Nanobody side chains at a strand and loop site on a DUF306 protein

The site on this DUF306 domain-containing protein from Actinomycetes posed a mixed chemical problem. A binder had to cover a valine and an arginine on the strands, accommodate nearby aspartates, and fit a loop running from small residues into two methionines. All structures and binding outcomes described here were computed, and none was measured.

Target sequence: MSACAAPQAGAAGTWGTDAQGKPQLVLADDGGLTGTDGCNRLVGSWELKDGTVQFGQVASTMMFCDGVDTWLSGLSTGRVDGSTLHILDVDGHEIGTLARS

Starting nanobody (VHH): QVQLVETGGGLVQPGGSLRLSCTASGFTSSILMDNWVRQAPGKGLEWLSSIIIYNGRILYADSVKGRFTISRDNAKNTLYLQMNSLQPDDTAVYFCAKVVDSGGRGGMDYWGQGTQVTVSS

Backbone model:
Amino acid sequence: MSACAAPQAGAAGTWGTDAQGKPQLVLADDGGLTGTDGCNRLVGSWELKDGTVQFGQVASTMMFCDGVDTWLSGLSTGRVDGSTLHILDVDGHEIGTLARS
Amino acid sequence: QVQLVETGGGLVQPGGSLRLSCTASGFTSSILMDNWVRQAPGKGLEWLSSIIIYNGRILYADSVKGRFTISRDNAKNTLYLQMNSLQPDDTAVYFCAKVVDSGGRGGMDYWGQGTQVTVSS
């Protein structure tokens, strides 16, 4: 009998703060993605591939919110590091982080 | 042509109820998310509620959770917002908005013209 190492904590769950003007992602177990960049609502998909969170096509509402930093709208991939999800853009640059909540 | 038409707004007293309807026609793209959004006088847009189409998940803003209920009737191609326990600060123009699959472009593609809700006190 071989014992496998415990799986790494998955990326499923809620990341970020449920507060007005703040970014949040919900990565559902079924591969669905919902959230907000602080202004607009996001909908899309995600999968974990070779340790990297790959975000599918993410669509959103197109509102304008004065004074809100909508950096999360640039998401492309993610990396889980403990209780922190690092969000990277299409060029592989980190654009921000979200705490597991 | 794509159309979203909101109806059901009006004048109500505090504590009253209204049900808003949003009837859609002419859509050829897949709908990804149905939304209700409002704009109070002199304020920006405030997201209220969404239905995620592929799995039916429903989301509410904290400001309306427990008082407002979003639902759909697919046979009538109509989105609803049942609003209970209305208060004066719920006074706003209420819009339905649909996010559609645009081949990798994000964003909200279609909005109705809105329906006025006035809660007088």

Numbering is sequential along each chain and follows no antibody scheme. In the starting model, the binder's L32, M33, W47 and I52 covered the target's strands around T34, R41 and V43. Binder V99 lay on the target loop at A59, S60 and T61, while framework residues V37, L45 and W111 gathered around target M63. Each variant was made from the best design so far, called the parent sequence, and compared with it.

Predicted binding with M33Y/G107L worsened sharply. Binder M33, in CDR1, had rested against target R41 and V43, while G107, in CDR3, had grazed target A59, S60 and M62. The variant could not be placed reliably on the target and was dropped. Added bulk may have been responsible, but the pair did not show which swap mattered.

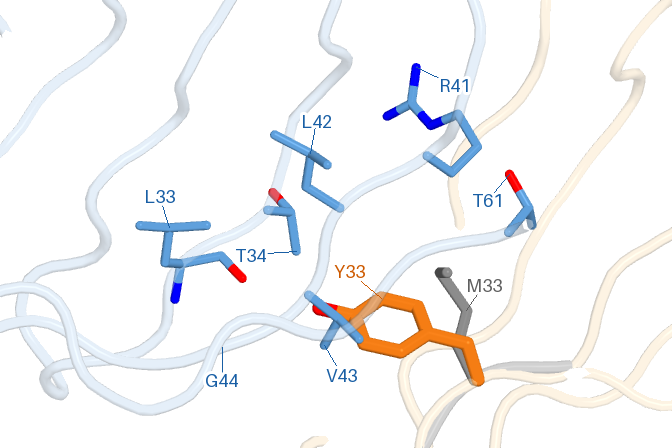
M33Y overlaid on the parent's pose near target R41 and V43, with the old side chain gray, the new one orange and target residues blue. Throughout, dashed lines are the polar contacts of just the one model drawn; the text goes by what most predictions agree on, which may be fewer bonds.

What L59Q/M108K did, basically, was boost predicted binding. In CDR2, L59 had only brushed target R41, whereas Q59 formed a hydrogen bond with it, as suits an amide beside an arginine. In CDR3, M108 had lightly touched target S60, and K108 made no lasting contact. The new bond was the visible gain, but neither swap could take the credit alone. Both were carried forward.

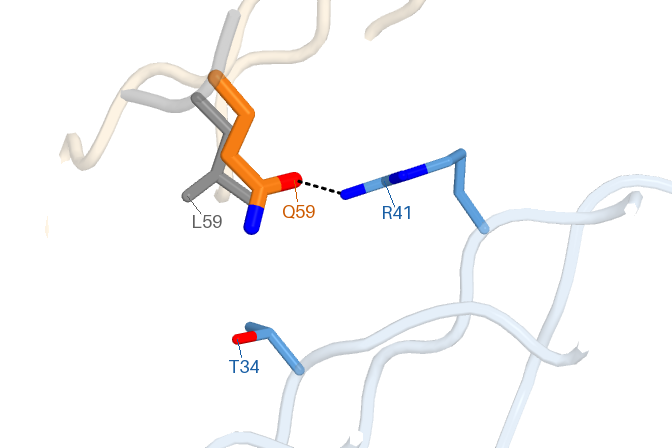
L59Q beside target T34 and R41.

With G107W, the modelled complex seemed more tightly bound. The CDR3 glycine had scarcely reached target A59. Tryptophan spread across target Q57, A59, S60 and M62 and made a hydrogen bond to the backbone of V58. A loop with small side chains probably left room for the broad indole, whose NH can donate to an exposed carbonyl. W107 joined the parent sequence.

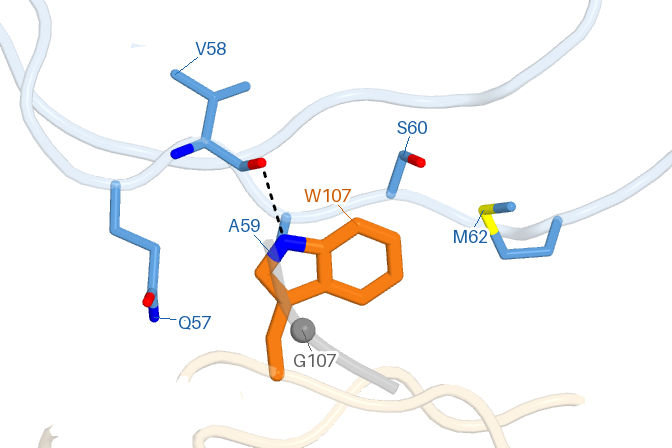
G107W with target Q57, V58, A59, S60 and M62.

If the binder took on Y54R, its engagement with the target was expected to be preserved. The CDR2 tyrosine had leaned on target D30 and hydrogen bonded to it, and arginine replaced those contacts with a salt bridge. The cost of stripping water from two charges may have offset their attraction. With nothing clearly gained, Y54 stayed.

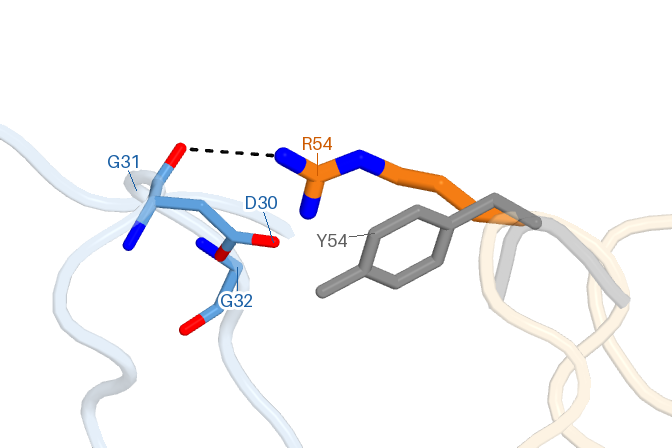
Y54R near target D30, G31 and G32.

As I read the prediction, V99Y was a large loss for binding. The CDR3 valine had fitted against target A59, S60 and T61, and the tyrosine variant had no dependable binding mode. The space against the loop probably suited a compact side chain and could not take a ring. V99 was retained.

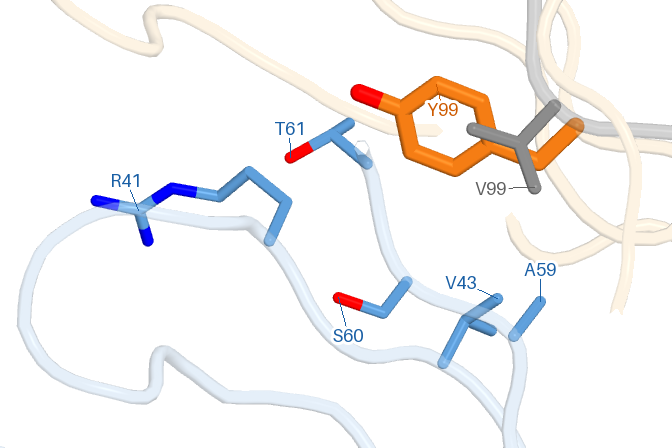
V99Y with target A59, S60 and T61, alongside R41 and V43.

In comparison to the parent sequence, the binder carrying M33I showed a large loss of predicted affinity. Methionine's contacts with target R41 and V43 gave way to an uncertain placement, so M33 stayed. Hydrophobicity alone was evidently insufficient. A flexible, unbranched chain may fit here where a branched one cannot, which would also be consistent with the earlier tyrosine variant.

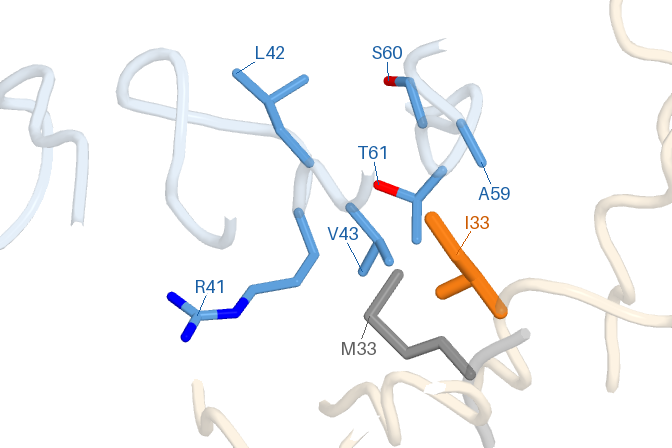
M33I near target R41, L42 and V43 and the loop from A59 to T61.

Computed binding with N35E worsened greatly. This CDR1 asparagine had been in marginal contact with target R41 and T61. Glutamate might seem a natural partner for that arginine, but no convincing complex emerged, and the swap was discarded. A longer, charged side chain may have been hard to bury there.

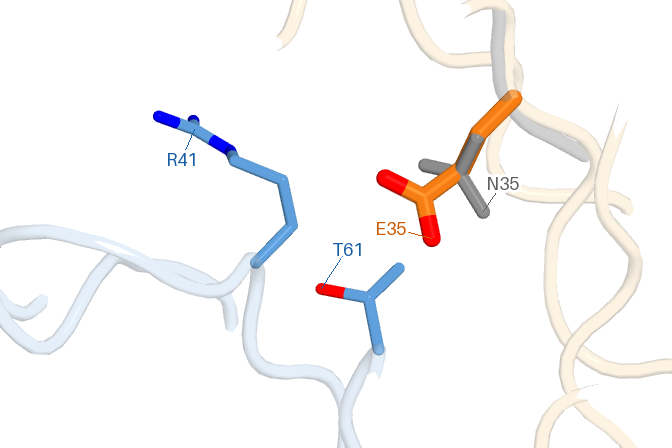
N35E overlaid on the parent's pose beside target R41 and T61.

What G103A did was leave predicted binding about as it was. Neither glycine nor alanine at this CDR3 position kept contact with the target, so the extra methyl presumably had little to gain or disturb. The parent sequence kept G103.

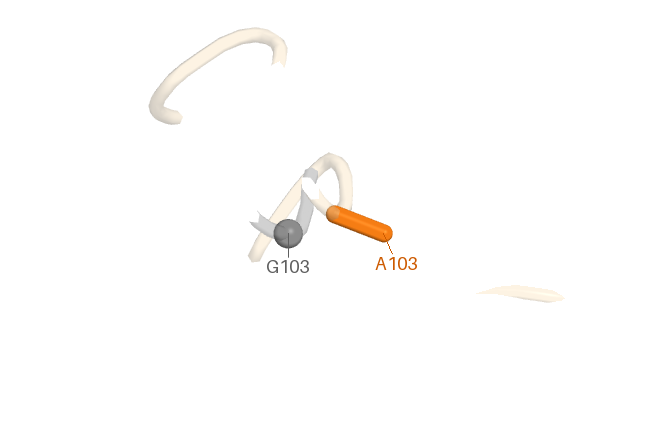
G103A, with no target residue close enough to be drawn.

With D109M, the modelled complex seemed far more loosely bound. In CDR3, D109 had sat against target T61 and M62 and hydrogen bonded to the M62 backbone. Methionine offered a hydrophobic surface but was a poor substitute for a carboxylate as an acceptor, which may explain why the variant found no settled position. It was set aside.

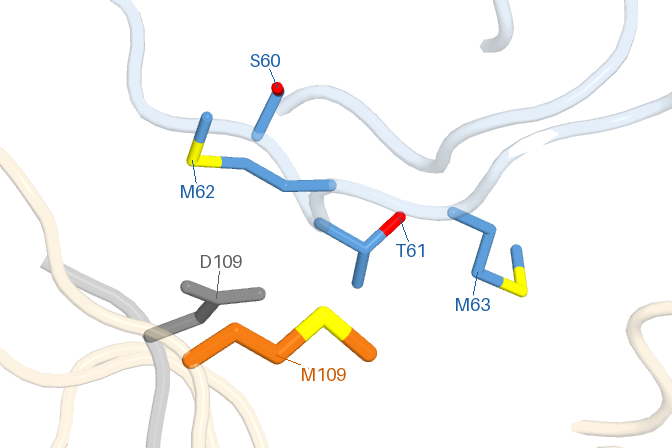
D109M along target S60, T61, M62 and M63.

If the binder took on D109S, its engagement was predicted to be severely impaired. No trustworthy arrangement replaced the aspartate's contacts with target T61 and M62, and D109 stayed. Serine is polar but shorter and neutral, so the position appeared to need aspartate's reach, its charge or both.

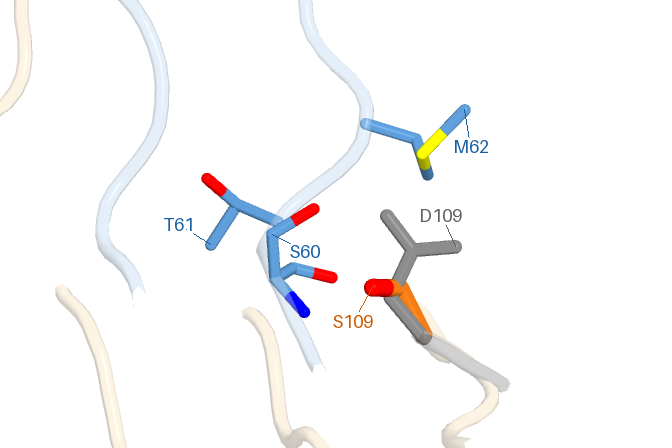
D109S overlaid on the parent's pose by target S60, T61 and M62.

The way I saw it, I52H/Y54H was a heavy loss for predicted binding. In CDR2, I52 had covered target T34 and V43 while Y54 engaged target D30. The double histidine variant could not be positioned with confidence and was dropped. A polar ring may have suited the isoleucine's patch poorly, but the swaps were not separated, and tolerance of arginine at 54 did not clear histidine.

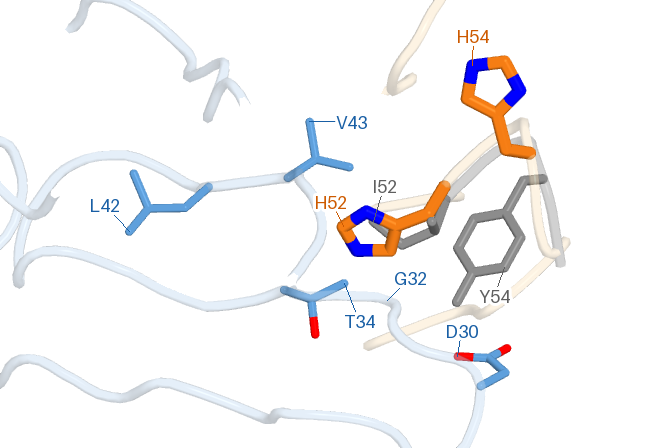
I52H/Y54H with target D30, T34 and V43.

In comparison to the parent sequence, the binder carrying V99W/W107G showed a steep loss of computed affinity. It had no well-defined placement and was not kept. The pair put a large ring where valine had met target A59, S60 and T61, and removed the tryptophan that had spanned the same loop. Earlier variants suggested that both swaps could have hurt.

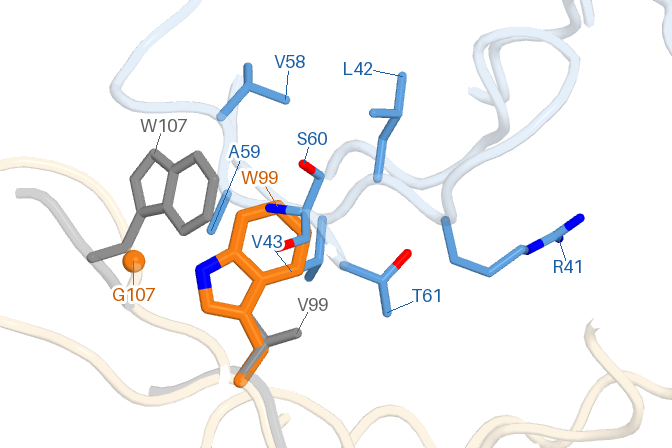
V99W/W107G overlaid on the parent's pose near target V58, A59, S60 and T61.

Predicted binding with K108M worsened drastically. K108 had held no stable target contact, yet restoring the starting methionine left the binder's position unresolved. The contacts did not explain this. Lysine may have influenced the shape of CDR3, and the result cautioned against crediting Q59 alone for the earlier gain. K108 was retained.

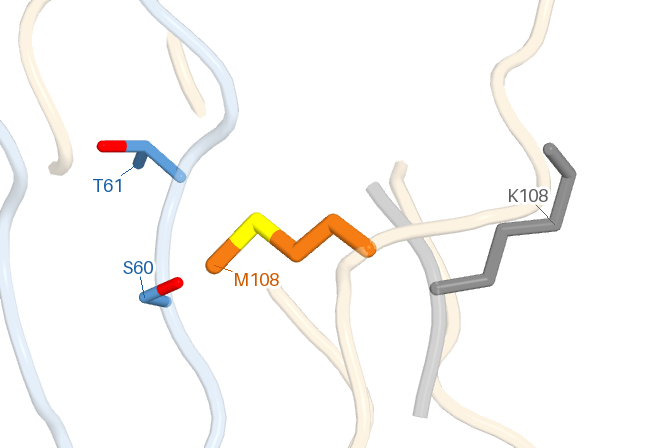
K108M near target S60 and T61.

What R57E did was strengthen predicted binding. In CDR2, R57 had made no persistent contact, and E57 only skimmed target T34. So light a touch hardly accounted for the gain, although reversing the charge may have eased the approach to target R41. E57 was carried forward.

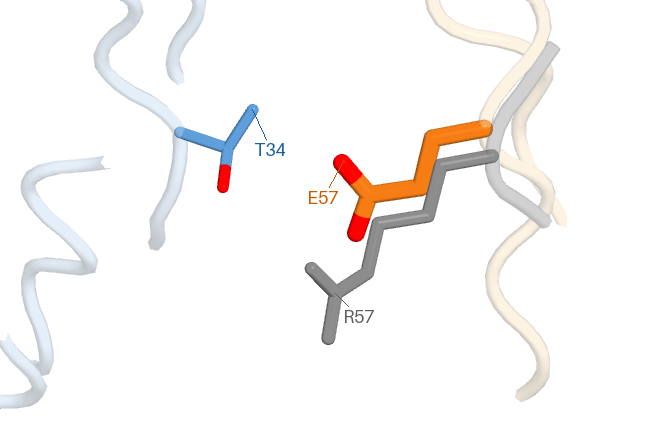
R57E beside target T34.

With G106D, the modelled complex seemed more loosely bound. The CDR3 glycine had brushed target Q57, and aspartate gained a backbone hydrogen bond to it. The cost of losing glycine's flexibility or adding a charge presumably outweighed that bond, so G106 stayed.

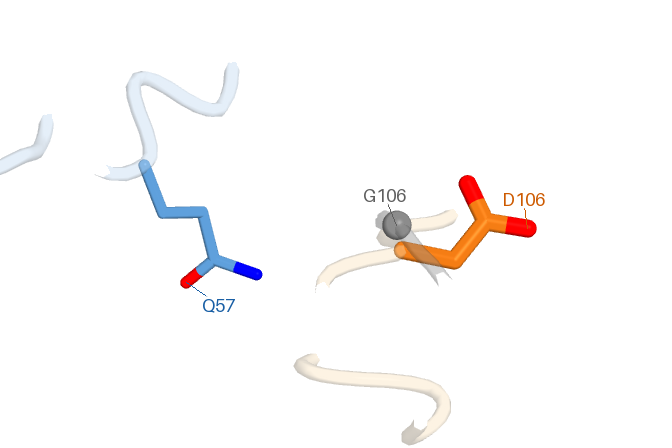
G106D beside target Q57.

If the binder took on D109W, its engagement was expected to be greatly impaired. Aspartate's fit against target T61 and M62 was replaced by no credible binding mode, and the variant was dropped. As with methionine and serine, loss of the carboxylate that bonded to the target backbone was a plausible cause, here perhaps compounded by bulk.

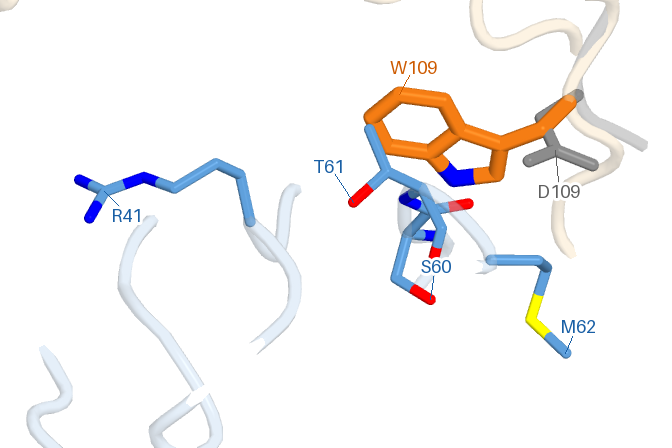
D109W overlaid on the parent's pose near target R41, S60, T61 and M62.

The best design carried R57E/L59Q/G107W/M108K. It was predicted to bind far better than the starting nanobody, and its interface was modelled with confidence.

Final sequence: QVQLVETGGGLVQPGGSLRLSCTASGFTSSILMDNWVRQAPGKGLEWLSSIIIYNGEIQYADSVKGRFTISRDNAKNTLYLQMNSLQPDDTAVYFCAKVVDSGGRGWKDYWGQGTQVTVSS

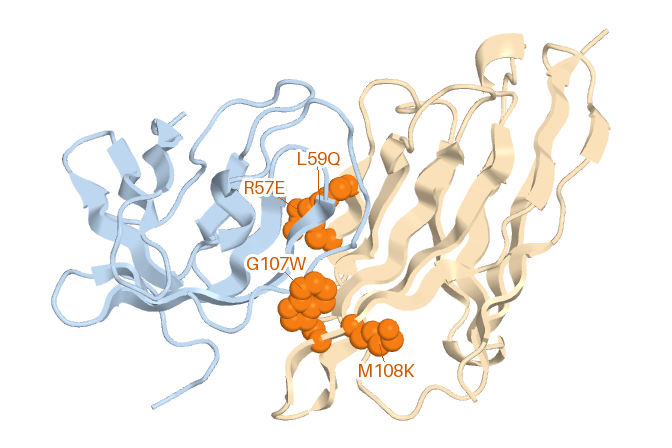
The whole final complex, with the target pale blue, the binder pale orange and the side chains that differ from the start as orange spheres.

Along the target loop from Q57 to M62, the predictions favored a binder with a compact valine at 99, a broad tryptophan at 107 and an aspartate at 109, the last two hydrogen bonding to the target backbone. Over the strands they favored a flexible methionine at binder position 33. A hydrophobic I52 and a Q59 bonded to target R41 belonged to the best design too, though both were tested only in pairs. Tyrosine or arginine at binder position 54 served target D30 about equally well, and the binder's K108 and E57 were preferred for reasons the contacts left unclear. Binder L32, W47 and the framework cluster around target M63 persisted in the interface but were never varied, nor was binder D62, which remained close to the like charge of target D18. On the binder, the predictions argued against rings at 99, isoleucine at 33, acidic swaps at 35 or 106, a return to methionine at 108, and every replacement tried for D109.